# An antibody Fv against a cupin domain

The starting design is an antibody Fv modelled against a cupin type-2 domain-containing protein from an Acidobacteriota bacterium.

Target: MTVNMFDELMEKEQMPGFKGRFVHTDRMTIVRWDIAEGAVLPEHSHSQEQITTILSGEFEMVIDGQPHQMVEGSVAVIPSNTVHKGRALTACRAFDVWSPVRDDYQ

Starting design: VH: QVQLQQSGGGSVKPGGSLKLSCSASGFSITSYYMSWVRQTPEKRLEWVASMFSDRAPDYPDTVKGRFTISRDTVKNIVYLQMSSLRSEDTAMYYCVRYELGSAYWGQGTTVTVSS VL: DVLLTQTPLSLPVSLGEQASISCRSSQSIPKVFGGYYLEWYLQKPGQSPKLLIYKASDRASGVPDRFSGSGSGTDFTLKISRVEAEDLGIYYCFQGLYLPYTFGGGTKLEIK

Predicted structure:
């Protein structure tokens, strides 16, 4: 299906407080997250590079040891194999994009 | 070399207050989750506070409203302000720098709450 | 809250024996980023706790290979293949995924 509504995609709680609706292509994964207030993004890294956009709320992300407060309209680029972690300061909605595909989310 | 040097413990009566200090060297406290974990006389370990920024500290319900984790990023010191202390707060308090696959614990500071 | 129940509470062993310690979680711990955010610590007498195992099965730097962790979901195990005198102390499991973070009650490993 070429055109979809995110609200019609299956929601999956990938980790506590992170409910995502996923689209996978041959080369990319995107997700729209609904993130609970106080949800913790555990420390990790991955080979895929990542772009994170905050659509609403406040999310603090530590990227390669440097803290960044992300608010509505913030865009973060997370290069391949860069350690990151974070915490939702409020309930958030966000987009994440990875390239290549996040096989571990399929 | 990573070191966590703790101070500020002691004896206090119920209802009293204490402020614990954890001086960090060999790294910046702004880059890590800094935590406080206590060990009761019965040797139970209890997480009591964490932060990686001033805006989002976490506490269990047992201490929320009474304990405050804070920091001085210039001096590289993490604090635990304890108020309205109870006998069940008697413990050895550890400052912990956590990261996945590694944890550095301070030497511990004893807090005794008794009449 | 996630309750971690360790068994046994006391584990007397002879040097050179295998030891096995169980950690049961009151709710399932999901696999996140290729592992379970479940750790094992050893506290030797008079010392601060030290990390042995993270992500349920990965050894921390400098930890001998006689220590191994396994498990999934609600049941996790720490094994010591041949106990040495330096292994004596109290072992704790810890979950760092669900707030509030919680420790197991401890297992004292001691000489028969």
């Amino acid at each position: 299906m070429t055109v979809n509504m995110f609200d019609e995609l299956m929601e999956k709680e990938q980790m506590p407080g992170f409910k995502g609706r996923f689209v996978h292509t041959d080369r990319m994964t995107i997700v729209r997250w609904d993130i609970a207030e106080g949800a913790v993004l555990p420390e990790h890294s991955h080979s895929q590079e990542q772009i994170t956009t905050i659509l609403s709320g406040e999310f603090e992300m530590v990227i390669d040891g440097q803290p960044h407060q992300m608010v509505e309209g913030s865009v973060a680029v997370i290069p391949s194999n860069t350690v990151h972690k974070g915490r939702a300061l409020t309930a958030c909605r966000a987009f994440d994009v990875w390239s290549p595909v996040r096989d571990d989310y399929q | 070399q990573v070191q966590l040097q703790q101070s500020g413990g002691g004896s206090v009566k119920p209802g009293g207050s204490l402020k614990l200090s954890c001086s960090a060297s060999g790294f910046s406290i702004t880059s890590y989750y800094m935590s406080w974990v206590r060990q009761t006389p019965e040797k139970r370990l209890e997480w009591v506070a964490s932060m990686f920024s001033d805006r989002a500290p976490d506490y269990p319900d047992t201490v929320k409203g009474r304990f405050t984790i804070s920091r001085d990023t210039v001096k590289n010191i993490v604090y635990l302000q304890m108020s309205s202390l109870r006998s069940e707060d008697t413990a050895m308090y550890y400052c912990v720098r956590y990261e996945l696959g590694s944890a550095y614990w301070g030497q511990g500071t004893t807090v005794t709450v008794s009449s | 809250d996630v309750l971690l129940t360790q068994t046994p509470l006391s584990l007397p062993v002879s040097l050179g024996e295998q030891a096995s310690i169980s950690c049961r979680s009151s709710q399932s711990i999901p696999k996140v980023f290729g592992g379970y955010y479940l750790e094992w610590y050893l506290q030797k007498p008079g010392q601060s706790p030290k990390l042995l195992i993270y992500k349920a099965s990965d050894r921390a730097s400098g930890v001998p290979d006689r220590f191994s962790g396994s498990g999934s979901g609600t049941d996790f195990t720490l094994k010591i293949s041949r106990v040495e005198a330096e292994d004596l102390g109290i072992y704790y499991c810890f979950q760092g995924l669900y707030l509030p973070y919680t420790f197991g009650g401890g297992t004292k490993l001691e000489i028969k």

Numbering runs sequentially along each chain. Binder residues carry VH or VL, and unlabelled residues belong to the target.

VH rests its CDR-H2 against Glu58, Glu60, Val62 and Arg87, while CDR-H1 reaches Gly65 and Lys85. CDR-H3 meets Glu43, and VL covers Met15, Pro16 and the stretch from Leu41 to His44. All structures and effects here are computed, and none is confirmed by experiment.

Each design is made from the current lead, initially the starting Fv, and compared with it.

## CDR-L1 and the third loops

VL Phe33 packs against Met15, Leu41, Pro42 and His44. Is predicted binding preserved, improved or reduced following VL F33W?

Result: Greatly reduced. No reliable pose emerges, perhaps because the larger ring is harder to accommodate.

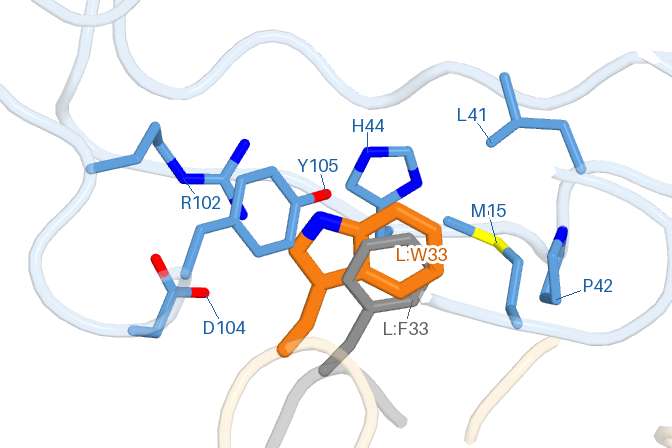
VL F33W near Met15, Leu41, Pro42 and His44, with the old side chain gray, the new one orange and target residues blue. Only one of the repeated predictions is pictured each time, with dashes for its possible hydrogen bonds; the text counts only contacts that most of the models share.

VH Leu100 packs against Glu43 and hydrogen-bonds to it through its own backbone. VL Tyr98 rests on Pro16, and VL Leu99 grazes Gly38, Val40 and Arg87. Do VH L100G, VL Y98F and VL L99F together make a weaker predicted binder?

Result: Yes, weaker, and the pose is uncertain. Glycine may cost packing and loosen CDR-H3, but no mutation can be singled out.

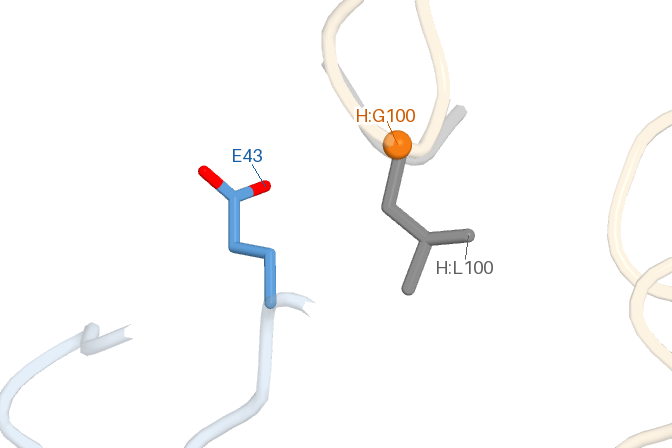
VH L100G beside Glu43.

## The heavy-chain face and the CDR-L1 contact

VH Tyr33 lies against Lys85. Is VH Y33Q expected to bind better or worse than the current lead?

Result: Better, and it becomes the lead. The glutamine only brushes Lys85, so the contacts do not explain the gain. A slimmer side chain may simply fit more easily.

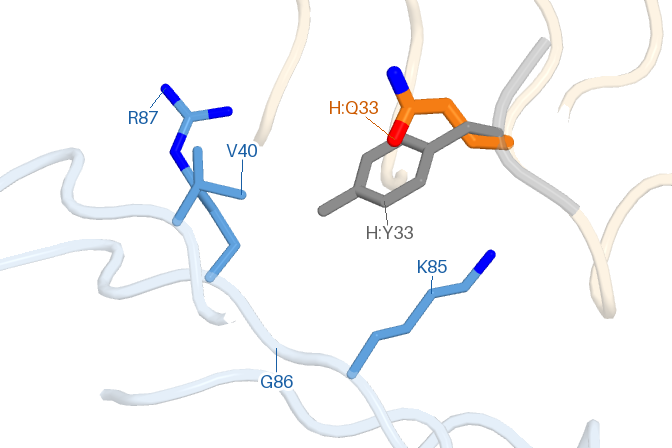
VH Y33Q near Val40, Lys85 and Arg87.

VH Ser53 hydrogen-bonds to Glu60, VH Asp58 forms a salt bridge with Arg87, and VH Glu99 skims Glu43. Up, down or flat: how do VH S53T, D58S and E99R together affect predicted binding?

Result: Far down, with no dependable pose. Serine cannot keep the salt bridge, a plausible cost, though any of the three could contribute.

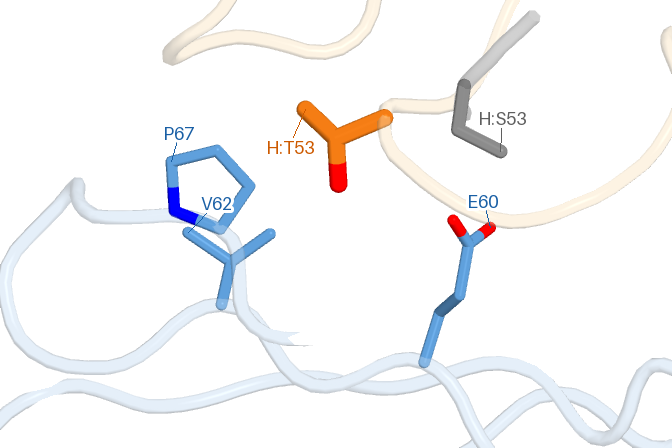
VH S53T, laid onto the lead's pose, near Glu60, Val62 and Pro67.

VL Phe33 still sits against Met15, Leu41, Pro42 and His44. With VH Gln33 present, does VL F33W preserve, improve or reduce predicted binding?

Result: It sharply reduces it. The pose is again unresolved, so the VH glutamine does not rescue the larger ring.

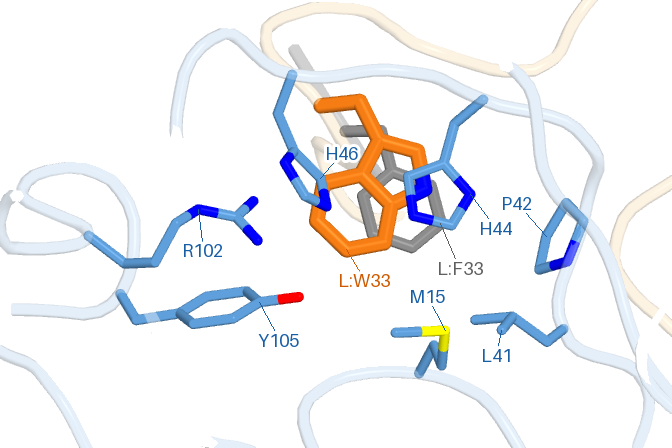
VL F33W among Met15, Leu41, Pro42 and His44.

VH Ala56 lightly touches Glu60, Arg87 and Leu89. Does VH A56D weaken predicted binding?

Result: Yes, it is weaker. The aspartate lands close to Glu60, and repulsion probably outweighs any attraction to Arg87.

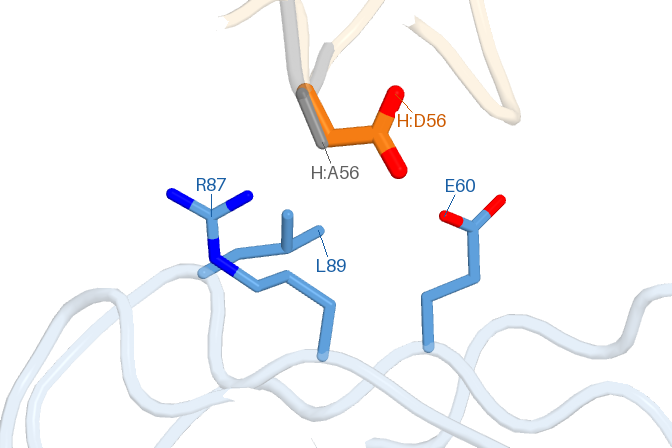
VH A56D near Glu60, Arg87 and Leu89.

VH Gln33 and VH Glu99 make only glancing contact with Lys85 and Glu43, respectively, while VL Phe33 holds its patch around Met15. Is a design with VH Q33T, VH E99S and VL F33W predicted to bind better or worse?

Result: Better, and all three carry forward. VH Thr33 hydrogen-bonds to Lys85. VH Ser99 still grazes Glu43, but without a like charge. VL Trp33 keeps the packing and adds a hydrogen bond to Tyr105. Elsewhere, VH Ala56 settles against Arg87 and VH Arg55 loses a hydrogen bond to Gln69. This design alone cannot assign the credit.

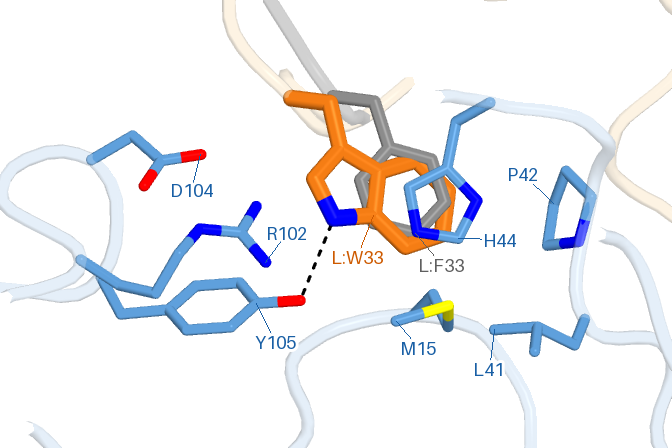
VL F33W near Met15, Pro42, His44 and Tyr105.

## The light-chain aromatics

VL Tyr37 packs against Pro42 and hydrogen-bonds to the Glu43 backbone. VL Tyr98 covers Pro16, and VH Ser99 lies at the edge of Glu43. Do VH S99G, VL Y37G and VL Y98N send predicted binding up, down or nowhere?

Result: Steeply down, with no trustworthy placement. Losing two rings that rest on prolines is a likely cause, although the mutations are not separated.

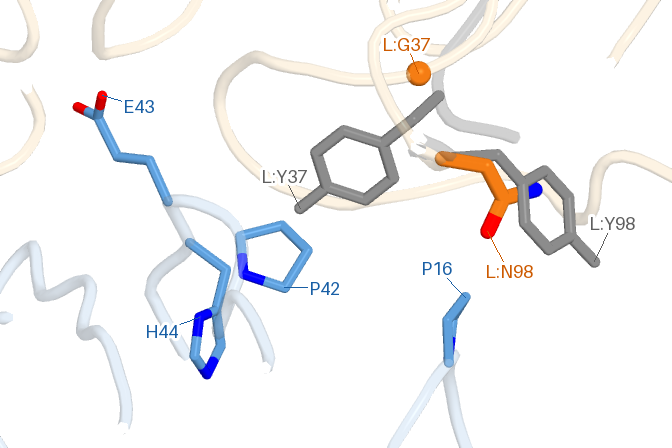
VL Y37G and Y98N, laid onto the lead's pose, near Pro16, Pro42 and Glu43.

VL Trp33 contacts Met15, Leu41, Pro42, His44 and Tyr105. Is predicted binding preserved, improved or reduced by VL W33K?

Result: Greatly reduced, and the pose is in doubt. A flexible, charged chain is probably a poor substitute for a ring on this largely nonpolar patch.

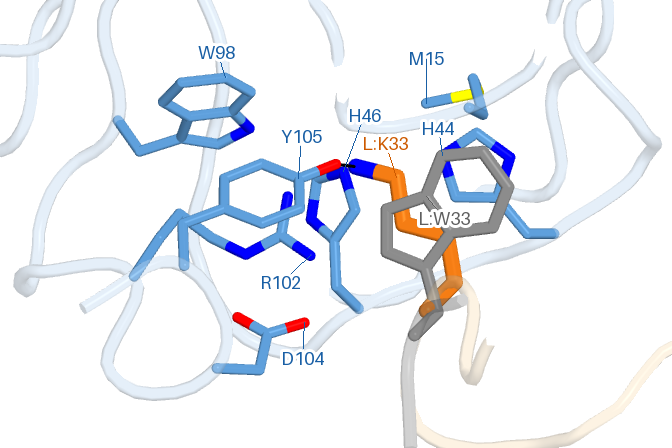
VL W33K near Met15, His44, Arg102 and Tyr105.

VL Tyr37 engages both Pro42 and the Glu43 backbone. Does VL Y37N alone make a weaker predicted binder?

Result: Yes, much weaker, with no settled pose. Asparagine can hydrogen-bond, but likely lacks the reach and flat surface to do both jobs.

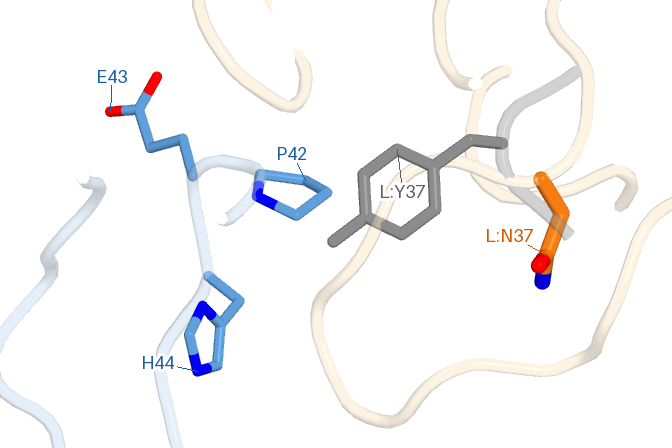
VL Y37N beside Pro42, Glu43 and His44.

## The Arg87 and Met15 patches

VH Ala56 now packs against Arg87. Should VH A56F bind better or worse, by prediction?

Result: Worse. The ring touches Gly38, Arg87 and Leu89, yet the wider contact does not pay. Together with the aspartate result, this suggests a site suited to something small and neutral.

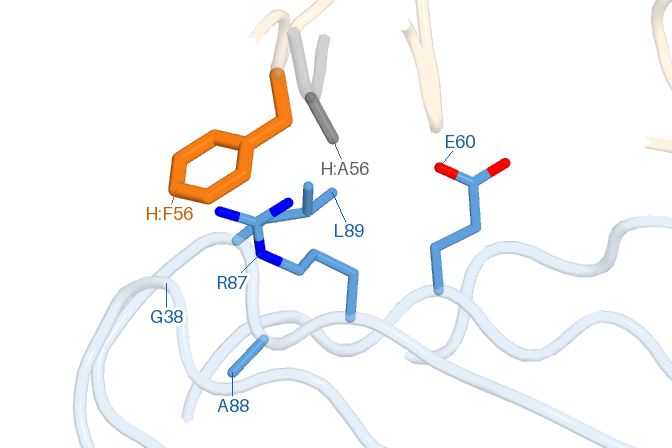
VH A56F near Gly38, Arg87 and Leu89.

VL Trp33 covers the Met15 patch and hydrogen-bonds to Tyr105. Up, down or flat: what does VL W33F do to predicted binding?

Result: Up, giving a new lead. Phenylalanine gives up the hydrogen bond but still packs against Met15, Leu41, Pro42 and His44, apparently with a better fit. The earlier three-mutation gain therefore points to VH Thr33, VH Ser99 or both.

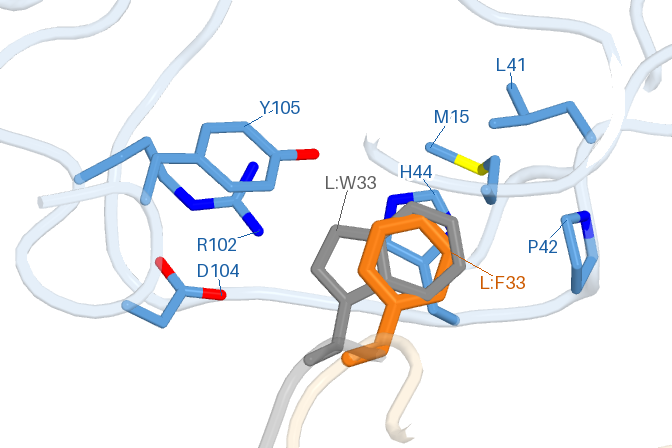
VL W33F near Met15, Leu41, Pro42, His44 and Tyr105.

## CDR-H1, CDR-H2 and their light-chain partners

VH Ser31 packs against Gly65 and hydrogen-bonds to its backbone. VH Arg55 pairs with Glu58 and leans on Leu89, while VL Phe33 covers the Met15 patch. Is predicted binding preserved, improved or reduced following VH S31D, VH R55S and VL F33S?

Result: Severely reduced, without a credible pose. A hydrogen bond, a salt bridge and aromatic packing are all at risk, and their shares are unknown.

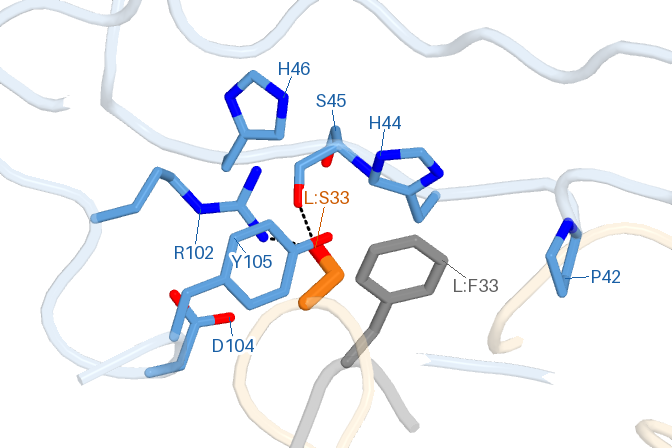
VL F33S near Pro42, His44 and Tyr105.

VH Ser31 makes its hydrogen bond to the Gly65 backbone in the current lead. Does VH S31D by itself weaken predicted binding?

Result: Yes, greatly. Aspartate still touches Gly65 but loses the bond, probably because it cannot donate a hydrogen as the serine hydroxyl does.

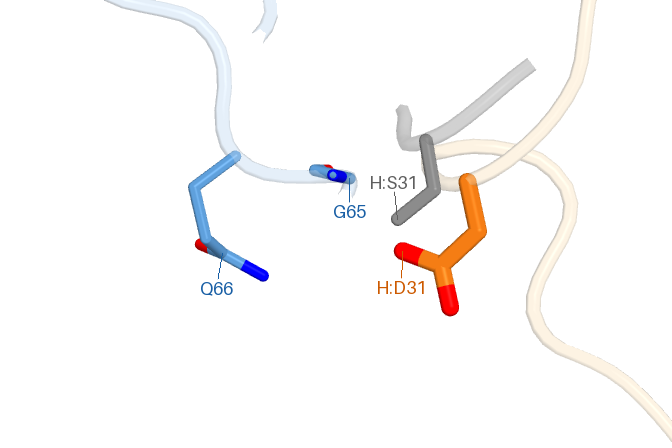
VH S31D beside Gly65 and Gln66.

VH Ala56 remains against Arg87. With VL Phe33 restored, is VH A56F expected to bind better or worse?

Result: Worse again. The ring meets Arg87, Ala88 and Leu89, and VH Arg55 regains its hydrogen bond to Gln69. These added contacts do not explain the drop, though the bulk may strain the loop.

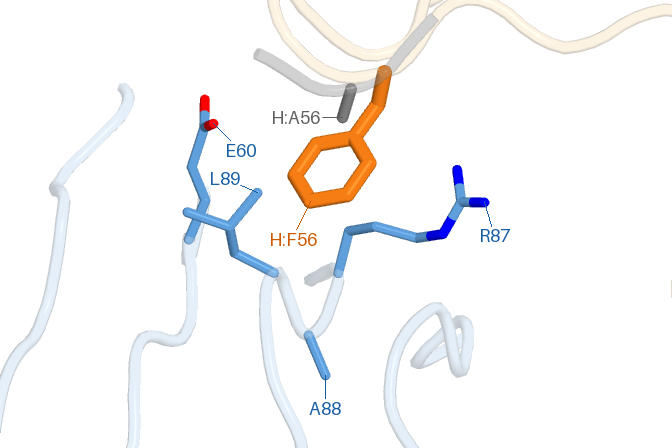
VH A56F near Arg87, Ala88 and Leu89.

VH Ser53 hydrogen-bonds to Glu60. Does VH S53M move predicted binding up, down or not at all?

Result: Far down, and the model cannot place the Fv reliably. Methionine has no hydroxyl to offer Glu60 and may also crowd the site.

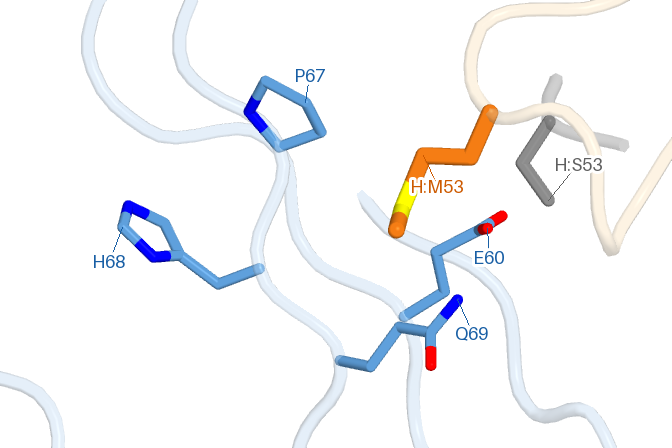
VH S53M near Glu60, Pro67 and Gln69.

VH Ser31 holds Gly65, and VH Phe52 spreads over Glu60, Val62, Lys85, Gly86 and Arg87. VL Leu99 just reaches Val40 and Arg87. Is predicted binding preserved, improved or reduced by VH S31Q, VH F52Q and VL L99E?

Result: Reduced. VH Gln31 only grazes Gly65 and Gln66. VH Gln52 hydrogen-bonds to Glu60 but packs against just Val62 and Gly86. VL Glu99 forms a salt bridge with Arg87, which VH Asp58 now also packs against. The new polar contacts seem not to repay the lost packing and Gly65 bond, though the effects cannot be separated.

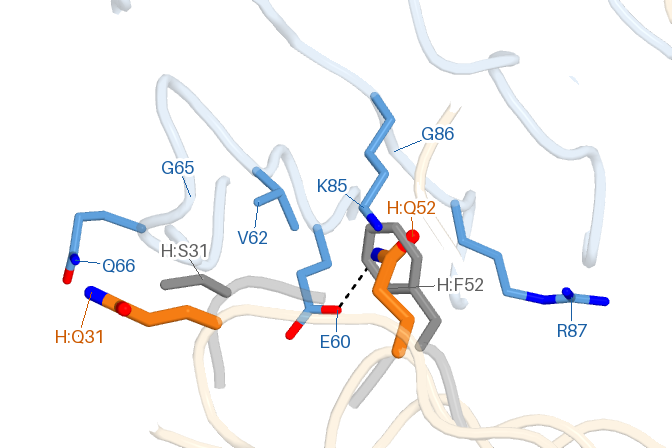
VH F52Q and S31Q near Glu60, Val62, Gly65 and Gly86.

## The whole interface

The best design is the lead produced by VL W33F. It differs from the start only by VH Y33T and VH E99S, has a confidently modelled interface, and is predicted to bind far better.

Final design: VH: QVQLQQSGGGSVKPGGSLKLSCSASGFSITSYTMSWVRQTPEKRLEWVASMFSDRAPDYPDTVKGRFTISRDTVKNIVYLQMSSLRSEDTAMYYCVRYSLGSAYWGQGTTVTVSS VL: DVLLTQTPLSLPVSLGEQASISCRSSQSIPKVFGGYYLEWYLQKPGQSPKLLIYKASDRASGVPDRFSGSGSGTDFTLKISRVEAEDLGIYYCFQGLYLPYTFGGGTKLEIK

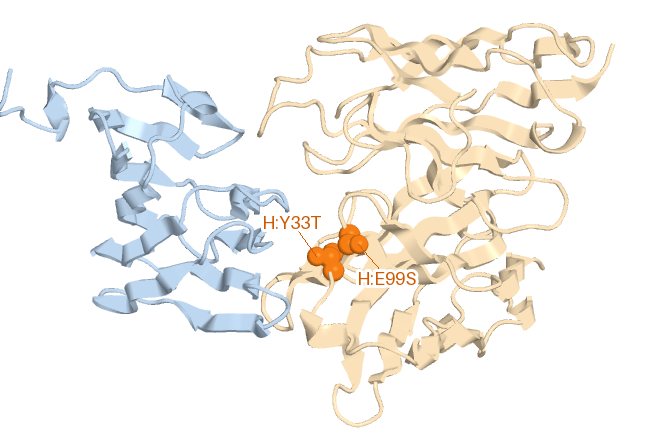
The final complex, with the target pale blue, the binder pale orange and side chains that differ from the start as orange spheres.

On VL, the predictions favor aromatic rings: VL Phe33 on the Met15 patch and VL Tyr37 against Pro42 and the Glu43 backbone. On VH, they favor small hydroxyl side chains, with VH Ser31 at Gly65, VH Thr33 at Lys85 and VH Ser53 at Glu60. Neutral VH Ser99 beside Glu43 is also favored, though its benefit is not separated from that of VH Thr33.

The packing of VH Phe52, VH Leu100 and VL Tyr98 and the salt bridges of VH Arg55 and VH Asp58 look worth keeping, but these positions change only in combinations. The predictions argue against acid at VH 31 or 56, bulk at VH 53 or 56, and tryptophan or lysine at VL 33. On this surface, a well-fitting side chain appears to matter more than an extra contact.